The target was a VapC family toxin of a type II toxin-antitoxin system.

Target sequence: MNVLLDTNVLLRLVSDSDTINDSFKRDVEAGLDSGDVAVSAVTFMETTRLHHHRRIDLGCHPATWRRERLRSGLREIPIDGNLAVESVLLMNSGFHRDPADQLIVATAMRTGMDLATFDSAIHDWASRTHLIALRDPTR

Starting nanobody, numbered sequentially along the chain: EVQLVESGGGLVQAGGSLGLSCSASGLTVSTYRNGWYRQAPGKQREFVARITRTGSTNYADTVKGRFTISRDNAKNTVYLQMNSLKPEDTAVYYCSSVKGLQPTYWGQGTLVTVSS

Predicted complex (target, then binder):
């Protein structure tokens, strides 16, 4: 198992976005068959919130949308109390991002997965601290 | 336009066999992950069988050993062979096709009724 998607990368994979490299799309497809592609449970809170506020259109009820993603082979990593604490403690290493980003990064640290993200601030932080590994979706 | 059309449903006695077909147009089944799901009245749609792009198969525990998913790429068709049928197998059967994390394509379903 080796890749955790952030919410933006998940949404771009769902829409088959041209911003995702074709090699990355193929790796994800193979990983879905073997259980090597995951998201944090917080990602479904984020997509549901975006849908509820009409910032995106999931095209169906958010619970159905989540179920379909899991049926495609996507793993969901749950949030427990220890993870919630560790997510905030990322501030000790200079990670002052919103709670969803903190939970996703903490999930990558706990699981040892590569985090797939476009976010330059996460890239910059990871390069300074070496606390997580990244997977660039453009390559 | 993508269409998935199931056929082969009907009435069969318990212990009998039935073959379902899912004909695809607007997509090439060999480049998709294909599956069969079923929905009994008043219940949620449940997984039955899946075949990956490379031909690996997976089955729900309730059908393992009795059902076989297969694919004919030349006919662009996915099959579900159902043997040793039980009344509990009575449901509307849906085929599905998905590529990566893109939205799933679904057929309209075919009714299978297993009489005791």
């Amino acid at each position: 198992m080796n890749v955790l998607l952030d919410t933006n990368v998940l949404l771009r994979l769902v829409s088959d976005s041209d911003t995702i490299n074709d090699s990355f799309k193929r790796d994800v497809e193979a990983g879905l068959d073997s259980g090597d592609v995951a998201v944090s449970a917080v990602t479904f809170m984020e997509t549901t919130r975006l849908h509820h506020h009409r910032r995106i259109d999931l095209g169906c009820h958010p619970a159905t949308w989540r179920r379909e993603r899991l049926r495609s082979g996507l793993r969901e990593i749950p949030i427990d109390g220890n993870l919630a604490v560790e997510s905030v403690l990322l501030m000790n290493s200079g990670f002052h991002r919103d709670p969803a980003d903190q939970l996703i990064v903490a999930t990558a640290m706990r699981t040892g997965m590569d985090l797939a993200t476009f976010d330059s601030a996460i890239h910059d932080w990871a390069s300074r601290t070496h606390l997580i590994a990244l997977r660039d979706p453009t390559r | 336009e993508v269409q998935l059309v199931e056929s082969g449903g009907g009435l069969v006695q318990a212990g009998g066999s039935l073959g379902l077909s899912c004909s695809a147009s607007g997509l090439t089944v060999s480049t998709y992950r294909n599956g069969w799901y079923r929905q009994a009245p008043g219940k949620q749609r449940e997984f039955v069988a899946r075949i990956t792009r490379t031909g690996s198969t997976n089955y729900a525990d309730t059908v393992k050993g009795r059902f076989t998913i297969s694919r004919d790429n030349a006919k662009n068709t996915v099959y579900l062979q159902m043997n040793s049928l039980k009344p509990e197998d009575t449901a509307v059967y849906y085929c599905s096709s998905v590529k990566g994390l893109q939205p799933t394509y679904w057929g309209q379903g075919t009714l299978v009724t297993v009489s005791s």

All structures, and all effects of swaps on binding, were computed rather than measured.

## Design 1: Arg33→Lys

The binder swap Arg33→Lys, in CDR1, improved predicted binding. Like arginine, lysine formed a salt bridge with target Asp33 and a hydrogen bond to the backbone of target Ser72. A positive charge suited both partners, but the contacts did not explain the preference for lysine. This design became the parent sequence, the one to which further swaps were applied.

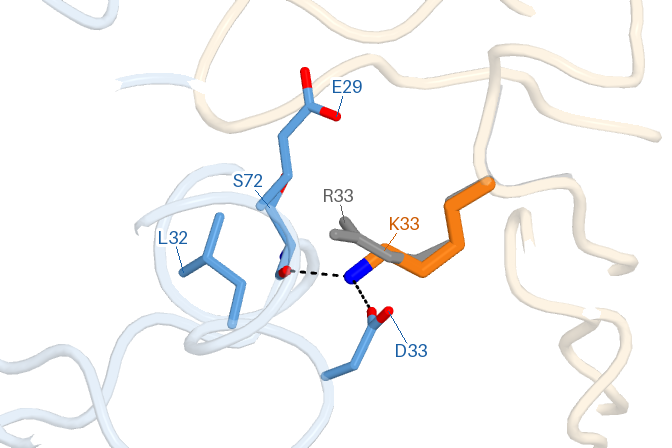
Arg33→Lys, with the old side chain in gray, the new one in orange, and target Glu29, Leu32, Asp33 and Ser72 in blue. These views use one predicted model apiece and draw its polar contacts as dashes; the description keeps to bonds found in a majority of the models.

## Design 2: Pro103→Arg

Computed binding went up with Pro103→Arg in CDR3. Proline had grazed target Val14 and Arg69, whereas arginine brushed only Arg69. Next door, binder Gln102 gained a backbone hydrogen bond to target Arg69, so removing the rigid proline may have let the loop settle more favorably. The swap was carried forward.

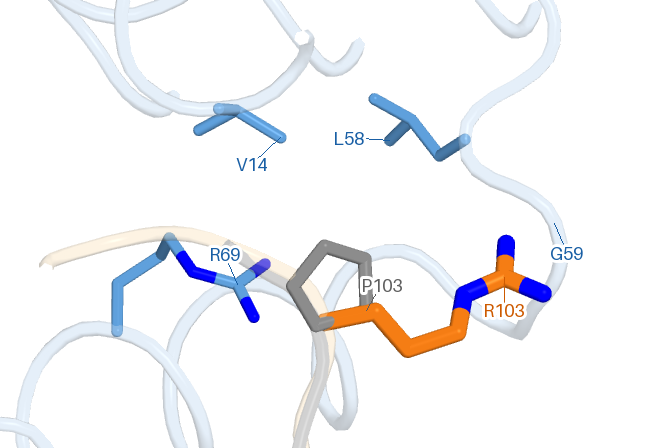
Pro103→Arg with target Val14, Leu58, Gly59 and Arg69.

## Design 3: Leu101→Ser

Leu101→Ser in CDR3 greatly reduced predicted binding. Leucine had nestled against target Leu13, Leu32 and Leu74 while its backbone hydrogen-bonded to target Arg69. The serine design could not be placed reliably on the target, probably because a small polar side chain could not cover this hydrophobic patch.

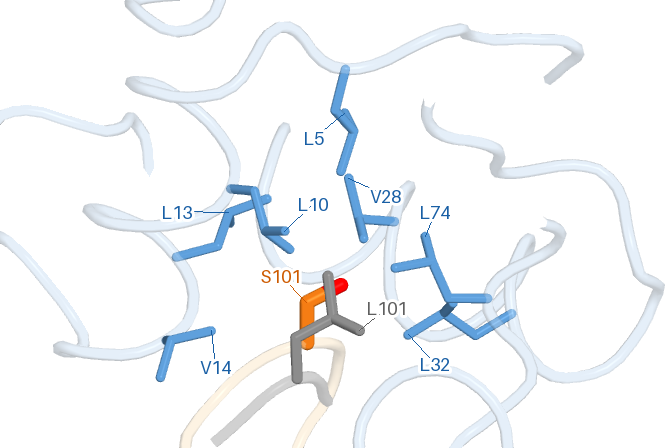
Leu101→Ser with target residues including Leu13, Leu32 and Leu74.

## Design 4: Leu101→Ile

With Leu101→Ile at the same CDR3 position, computed binding went down sharply. The parent sequence's fit against the target leucines gave way to an uncertain binding mode. Isoleucine matches leucine in size and is also hydrophobic, but it branches nearer the backbone, which suggested that shape mattered here.

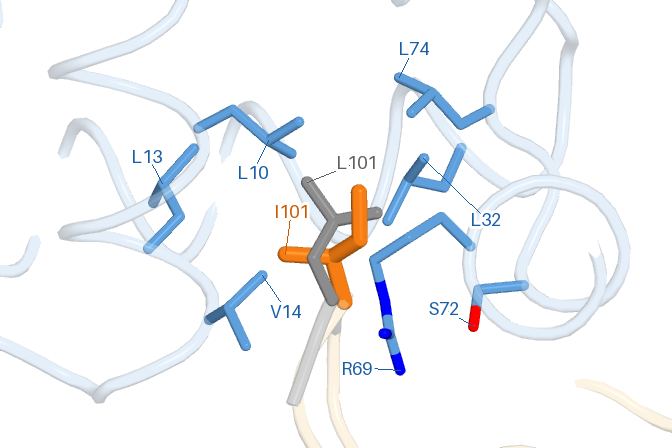
Leu101→Ile with target residues including Leu13, Leu32, Arg69 and Leu74.

## Design 5: Arg103→Gly

Predicted binding was greatly reduced by Arg103→Gly in CDR3. Both residues made only marginal contact with target Arg69. However, binder Gln102 lost its backbone hydrogen bond to that residue, while binder Gly100 gained one to target Glu29. The flexibility of glycine may have allowed a less favorable loop conformation.

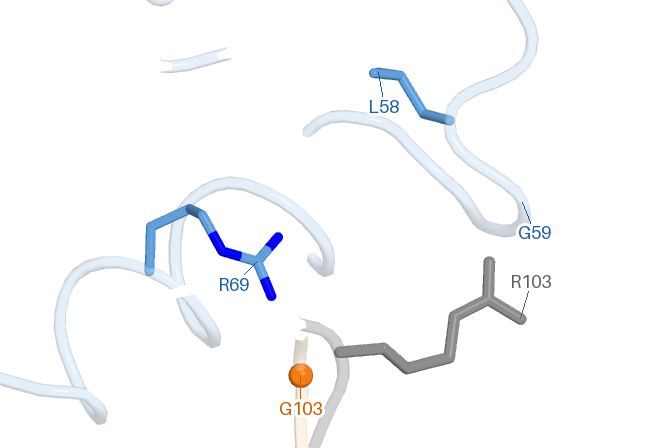
Arg103→Gly with target Leu58, Gly59 and Arg69.

## Design 6: Gly100→Tyr

Gly100→Tyr in CDR3 sent computed binding steeply down. Glycine had lain just within reach of target Glu29, Leu32 and Ser72, and with tyrosine no dependable complex emerged. The ring may have lacked room, or the loop may have needed backbone angles that favor glycine.

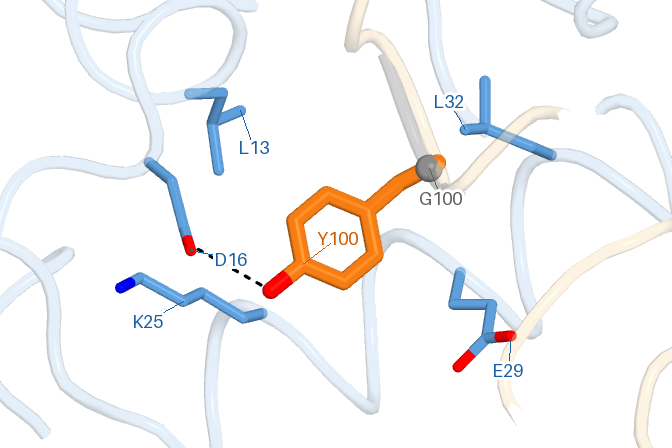
Gly100→Tyr with target Leu13, Asp16, Lys25, Glu29 and Leu32.

## Design 7: Leu101→Thr

The CDR3 swap Leu101→Thr strongly reduced predicted binding. Where leucine had rested against target Leu13, Leu32 and Leu74, threonine left the binder's placement in doubt. Being short, polar and branched near the backbone, it plausibly combined the drawbacks of serine and isoleucine.

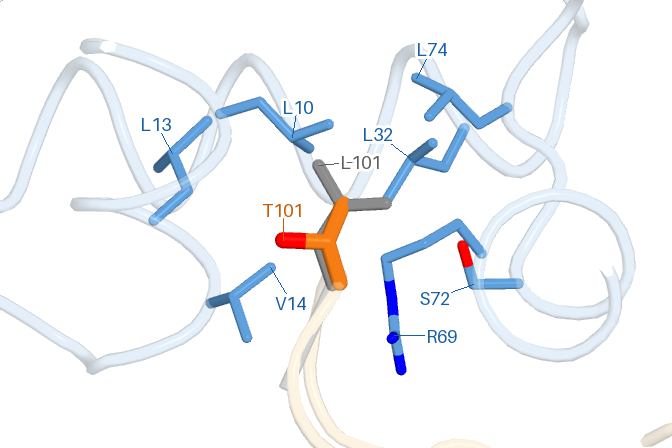
Leu101→Thr with target residues including Leu13, Val14, Leu32 and Leu74.

## Design 8: Gln102→Gly

Computed binding went far down with Gln102→Gly in CDR3. The backbone hydrogen bond to target Arg69 survived, but glutamine's contact with target Asp16 disappeared. That loss, perhaps together with a looser loop, was the likely cost.

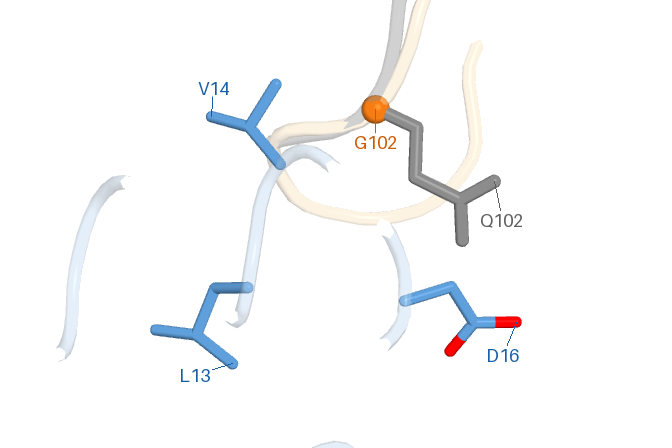
Gln102→Gly with target Leu13, Val14 and Asp16.

## Design 9: Lys99→Pro

After Lys99→Pro in CDR3, predicted binding was severely reduced. Lysine had only skimmed target Glu29, yet the proline design had no well-defined position on the target. Proline restricts the backbone and lacks an amide hydrogen, so it may have distorted the loop leading to binder Leu101.

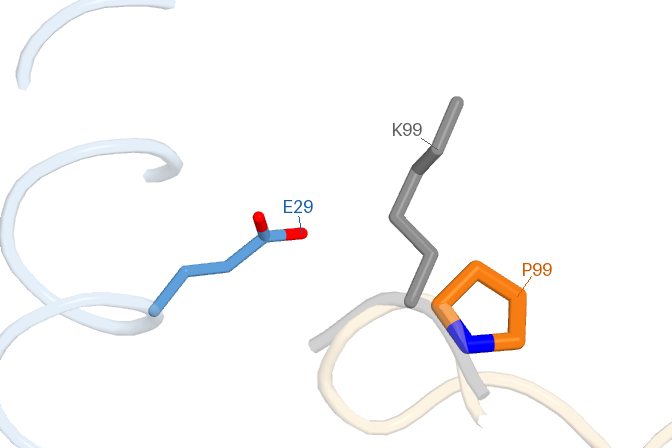
Lys99→Pro with target Glu29.

## Design 10: Gly100→Trp

Gly100→Trp in CDR3 reduced predicted binding by a wide margin. Glycine had fitted lightly beside target Glu29, Leu32 and Ser72, whereas the tryptophan complex could not be modelled with confidence. As with tyrosine, crowding or backbone strain was a plausible cause.

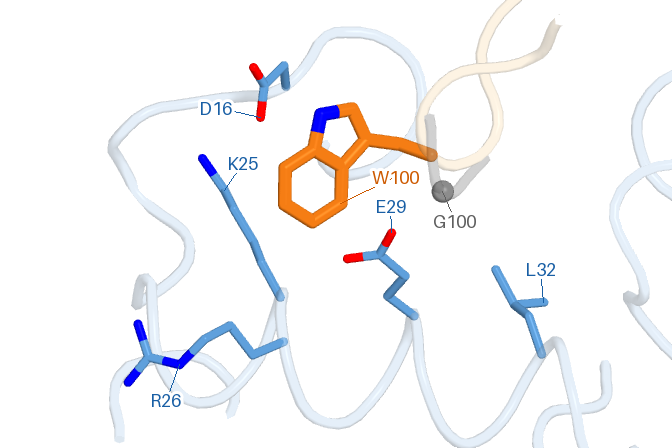
Gly100→Trp with target Asp16, Lys25, Arg26, Glu29 and Leu32.

## Design 11: Lys33→Leu

Computed binding went down with Lys33→Leu in CDR1. Leucine lay against target Ser72 but could reproduce neither lysine's hydrogen bond to that residue's backbone nor its salt bridge with target Asp33. New salt bridges joined binder Arg53 to target Asp33 and binder Lys99 to target Glu29, but apparently did not compensate.

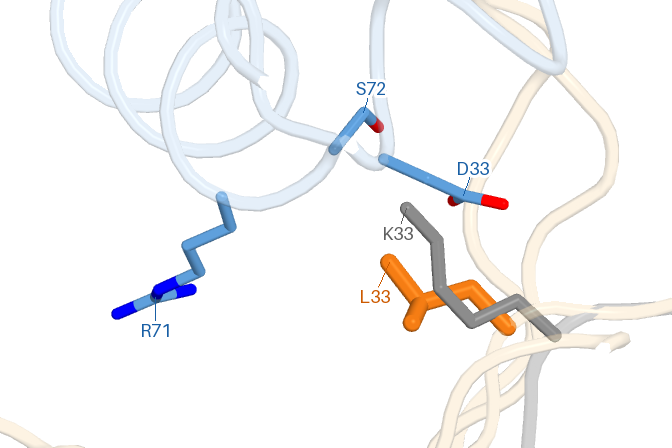
Lys33→Leu with target Asp33, Arg71 and Ser72.

## Design 12: Gln102→Arg

Gln102→Arg in CDR3 reduced predicted binding. Arginine kept the contact with target Asp16 and the backbone hydrogen bond to target Arg69, and it added a salt bridge with Asp16. The contacts therefore did not explain the result, although stripping water from charged groups can cost more than pairing them returns.

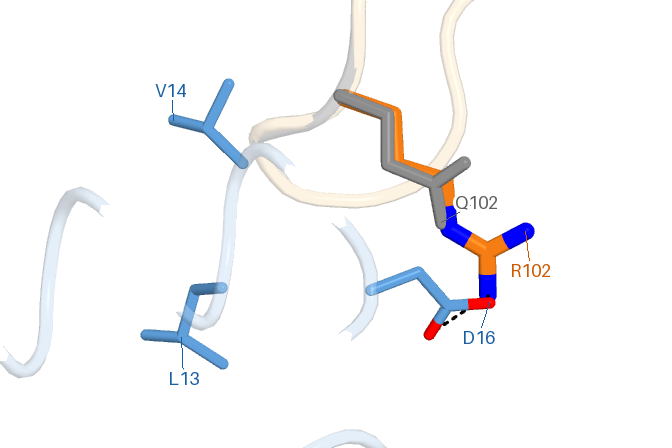
Gln102→Arg with target Leu13, Val14 and Asp16.

## Design 13: Val98→Thr

Predicted binding was reduced by Val98→Thr in CDR3. These similarly shaped residues both made glancing contact with target Ser72, but binder Gln102 lost its backbone hydrogen bond to target Arg69. Exchanging a methyl group for a hydroxyl may have shifted the loop.

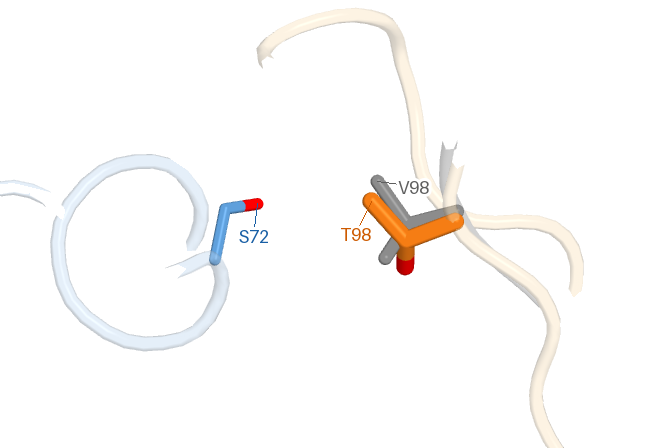
Val98→Thr with target Ser72.

## Design 14: Thr104→Ile

With Thr104→Ile in CDR3, computed binding went up. Threonine had hydrogen-bonded to target Glu68, and isoleucine instead leaned against that residue. Nonpolar contact with the glutamate's carbon chain may have been worth more than a hydrogen bond for which water could compete. The swap joined Lys33 and Arg103 in the parent sequence.

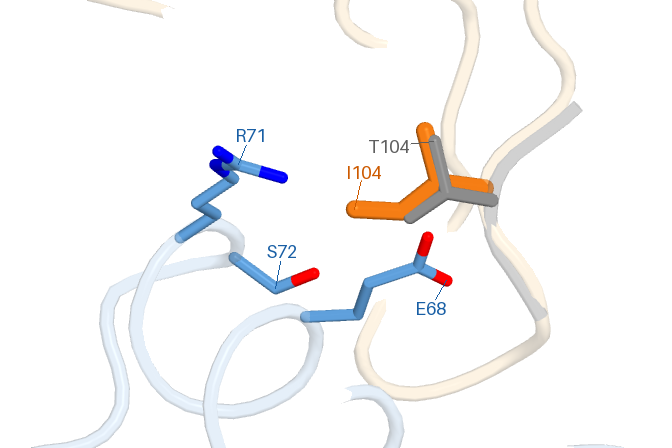
Thr104→Ile with target Glu68, Arg71 and Ser72.

## Design 15: Arg103→Gly

Repeated in the parent sequence that now carried Ile104, Arg103→Gly again greatly reduced predicted binding. Arginine's faint contact with target Arg69 became faint contacts with target Glu68 and Arg69. Binder Gln102 once more lost its backbone hydrogen bond to target Arg69, supporting the inference that position 103 acted through loop conformation.

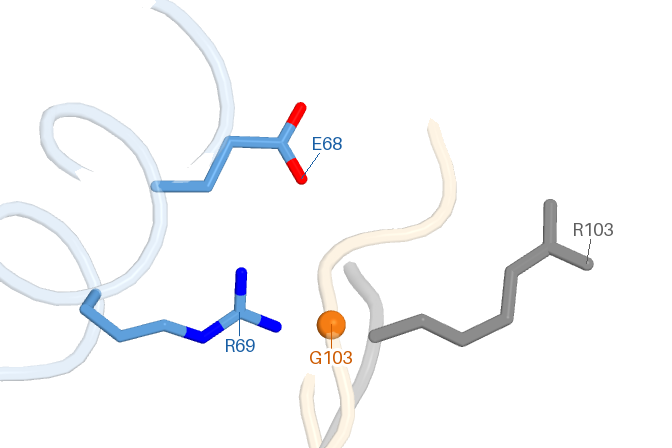
Arg103→Gly with target Glu68 and Arg69.

## Design 16: Val98→Arg

Val98→Arg in CDR3 brought computed binding down sharply. Valine had scarcely reached target Ser72, whereas arginine pressed against it and hydrogen-bonded to its backbone. Binder Lys33 lost its own bond to that backbone, suggesting that the long, positively charged newcomer displaced a more useful interaction.

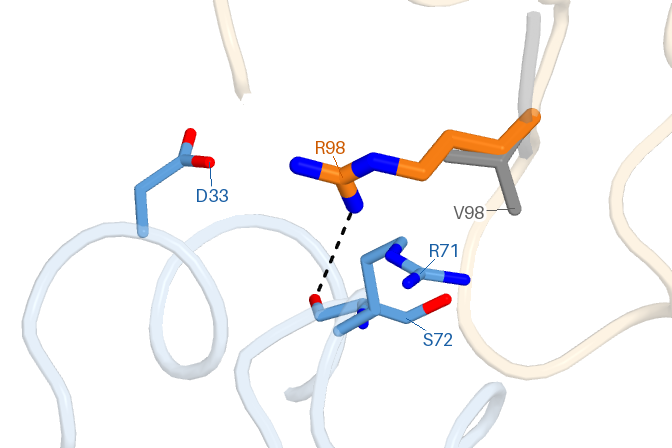
Val98→Arg with target Asp33, Arg71 and Ser72.

## Design 17: Lys99→His

The CDR3 swap Lys99→His reduced predicted binding. Histidine replaced lysine's slight contact with target Glu29 with closer contact and a hydrogen bond, and binder framework residue Arg45 gained a backbone hydrogen bond to target Arg71. These gains left the outcome unexplained.

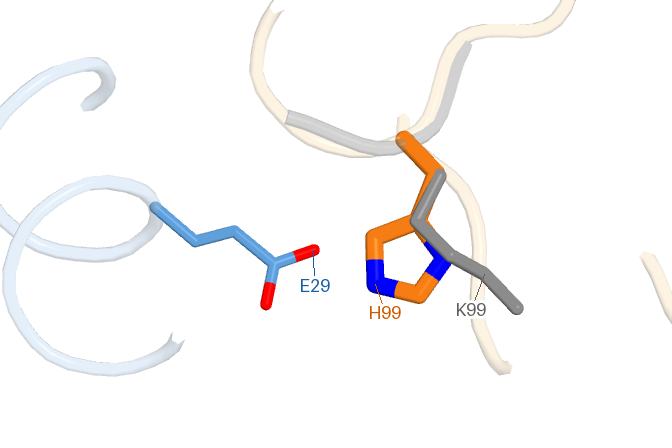
Lys99→His with target Glu29.

## What the predictions favored

Design 14 was the best overall. It carried Arg33→Lys, Pro103→Arg and Thr104→Ile, its predicted binding was greatly improved over the starting nanobody, and its interface was modelled with confidence.

Final sequence: EVQLVESGGGLVQAGGSLGLSCSASGLTVSTYKNGWYRQAPGKQREFVARITRTGSTNYADTVKGRFTISRDNAKNTVYLQMNSLKPEDTAVYYCSSVKGLQRIYWGQGTLVTVSS

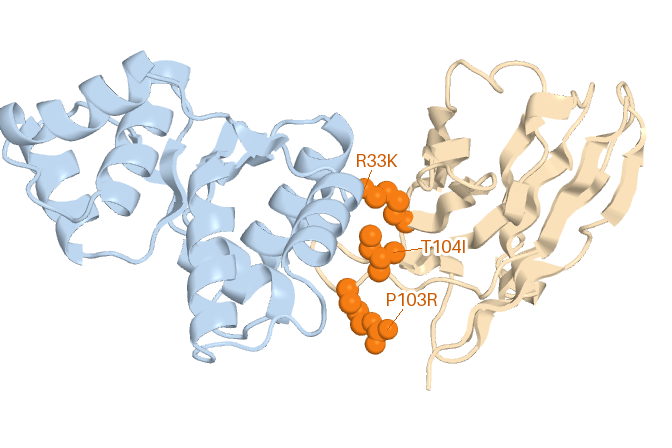
The whole final complex, with the target in pale blue, the binder in pale orange, and the side chains that differ from the start as orange spheres.

The predictions favored a hydrophobic anchor with polar contacts around it. Binder Leu101 supplied that anchor against target Leu13, Leu32 and Leu74, and neither small polar residues nor isoleucine could replace it. Positive side chains suited the acidic residues nearby: binder Lys33 paired with target Asp33 and the backbone of target Ser72, while binder Arg53 in CDR2, which was never varied, paired with target Glu29.

Further along CDR3, the predictions preferred glutamine at 102, touching target Asp16 and bonding through its backbone to target Arg69. They favored arginine at 103, probably for loop shape, and nonpolar isoleucine at 104 against target Glu68. The binder's untested framework residues Tyr37 and Trp106 lay against target Arg71, with Trp106 also hydrogen-bonding to target Glu68.

Within the binder, the predictions argued against large aromatic residues in place of Gly100, glycine at 102 or 103, proline or histidine in place of Lys99, polar or charged replacements for Val98, and loss of the positive charge at 33. Added salt bridges and hydrogen bonds often accompanied reduced predicted binding, so preserving the fit of CDR3 around Leu101 appeared to matter more than accumulating polar contacts.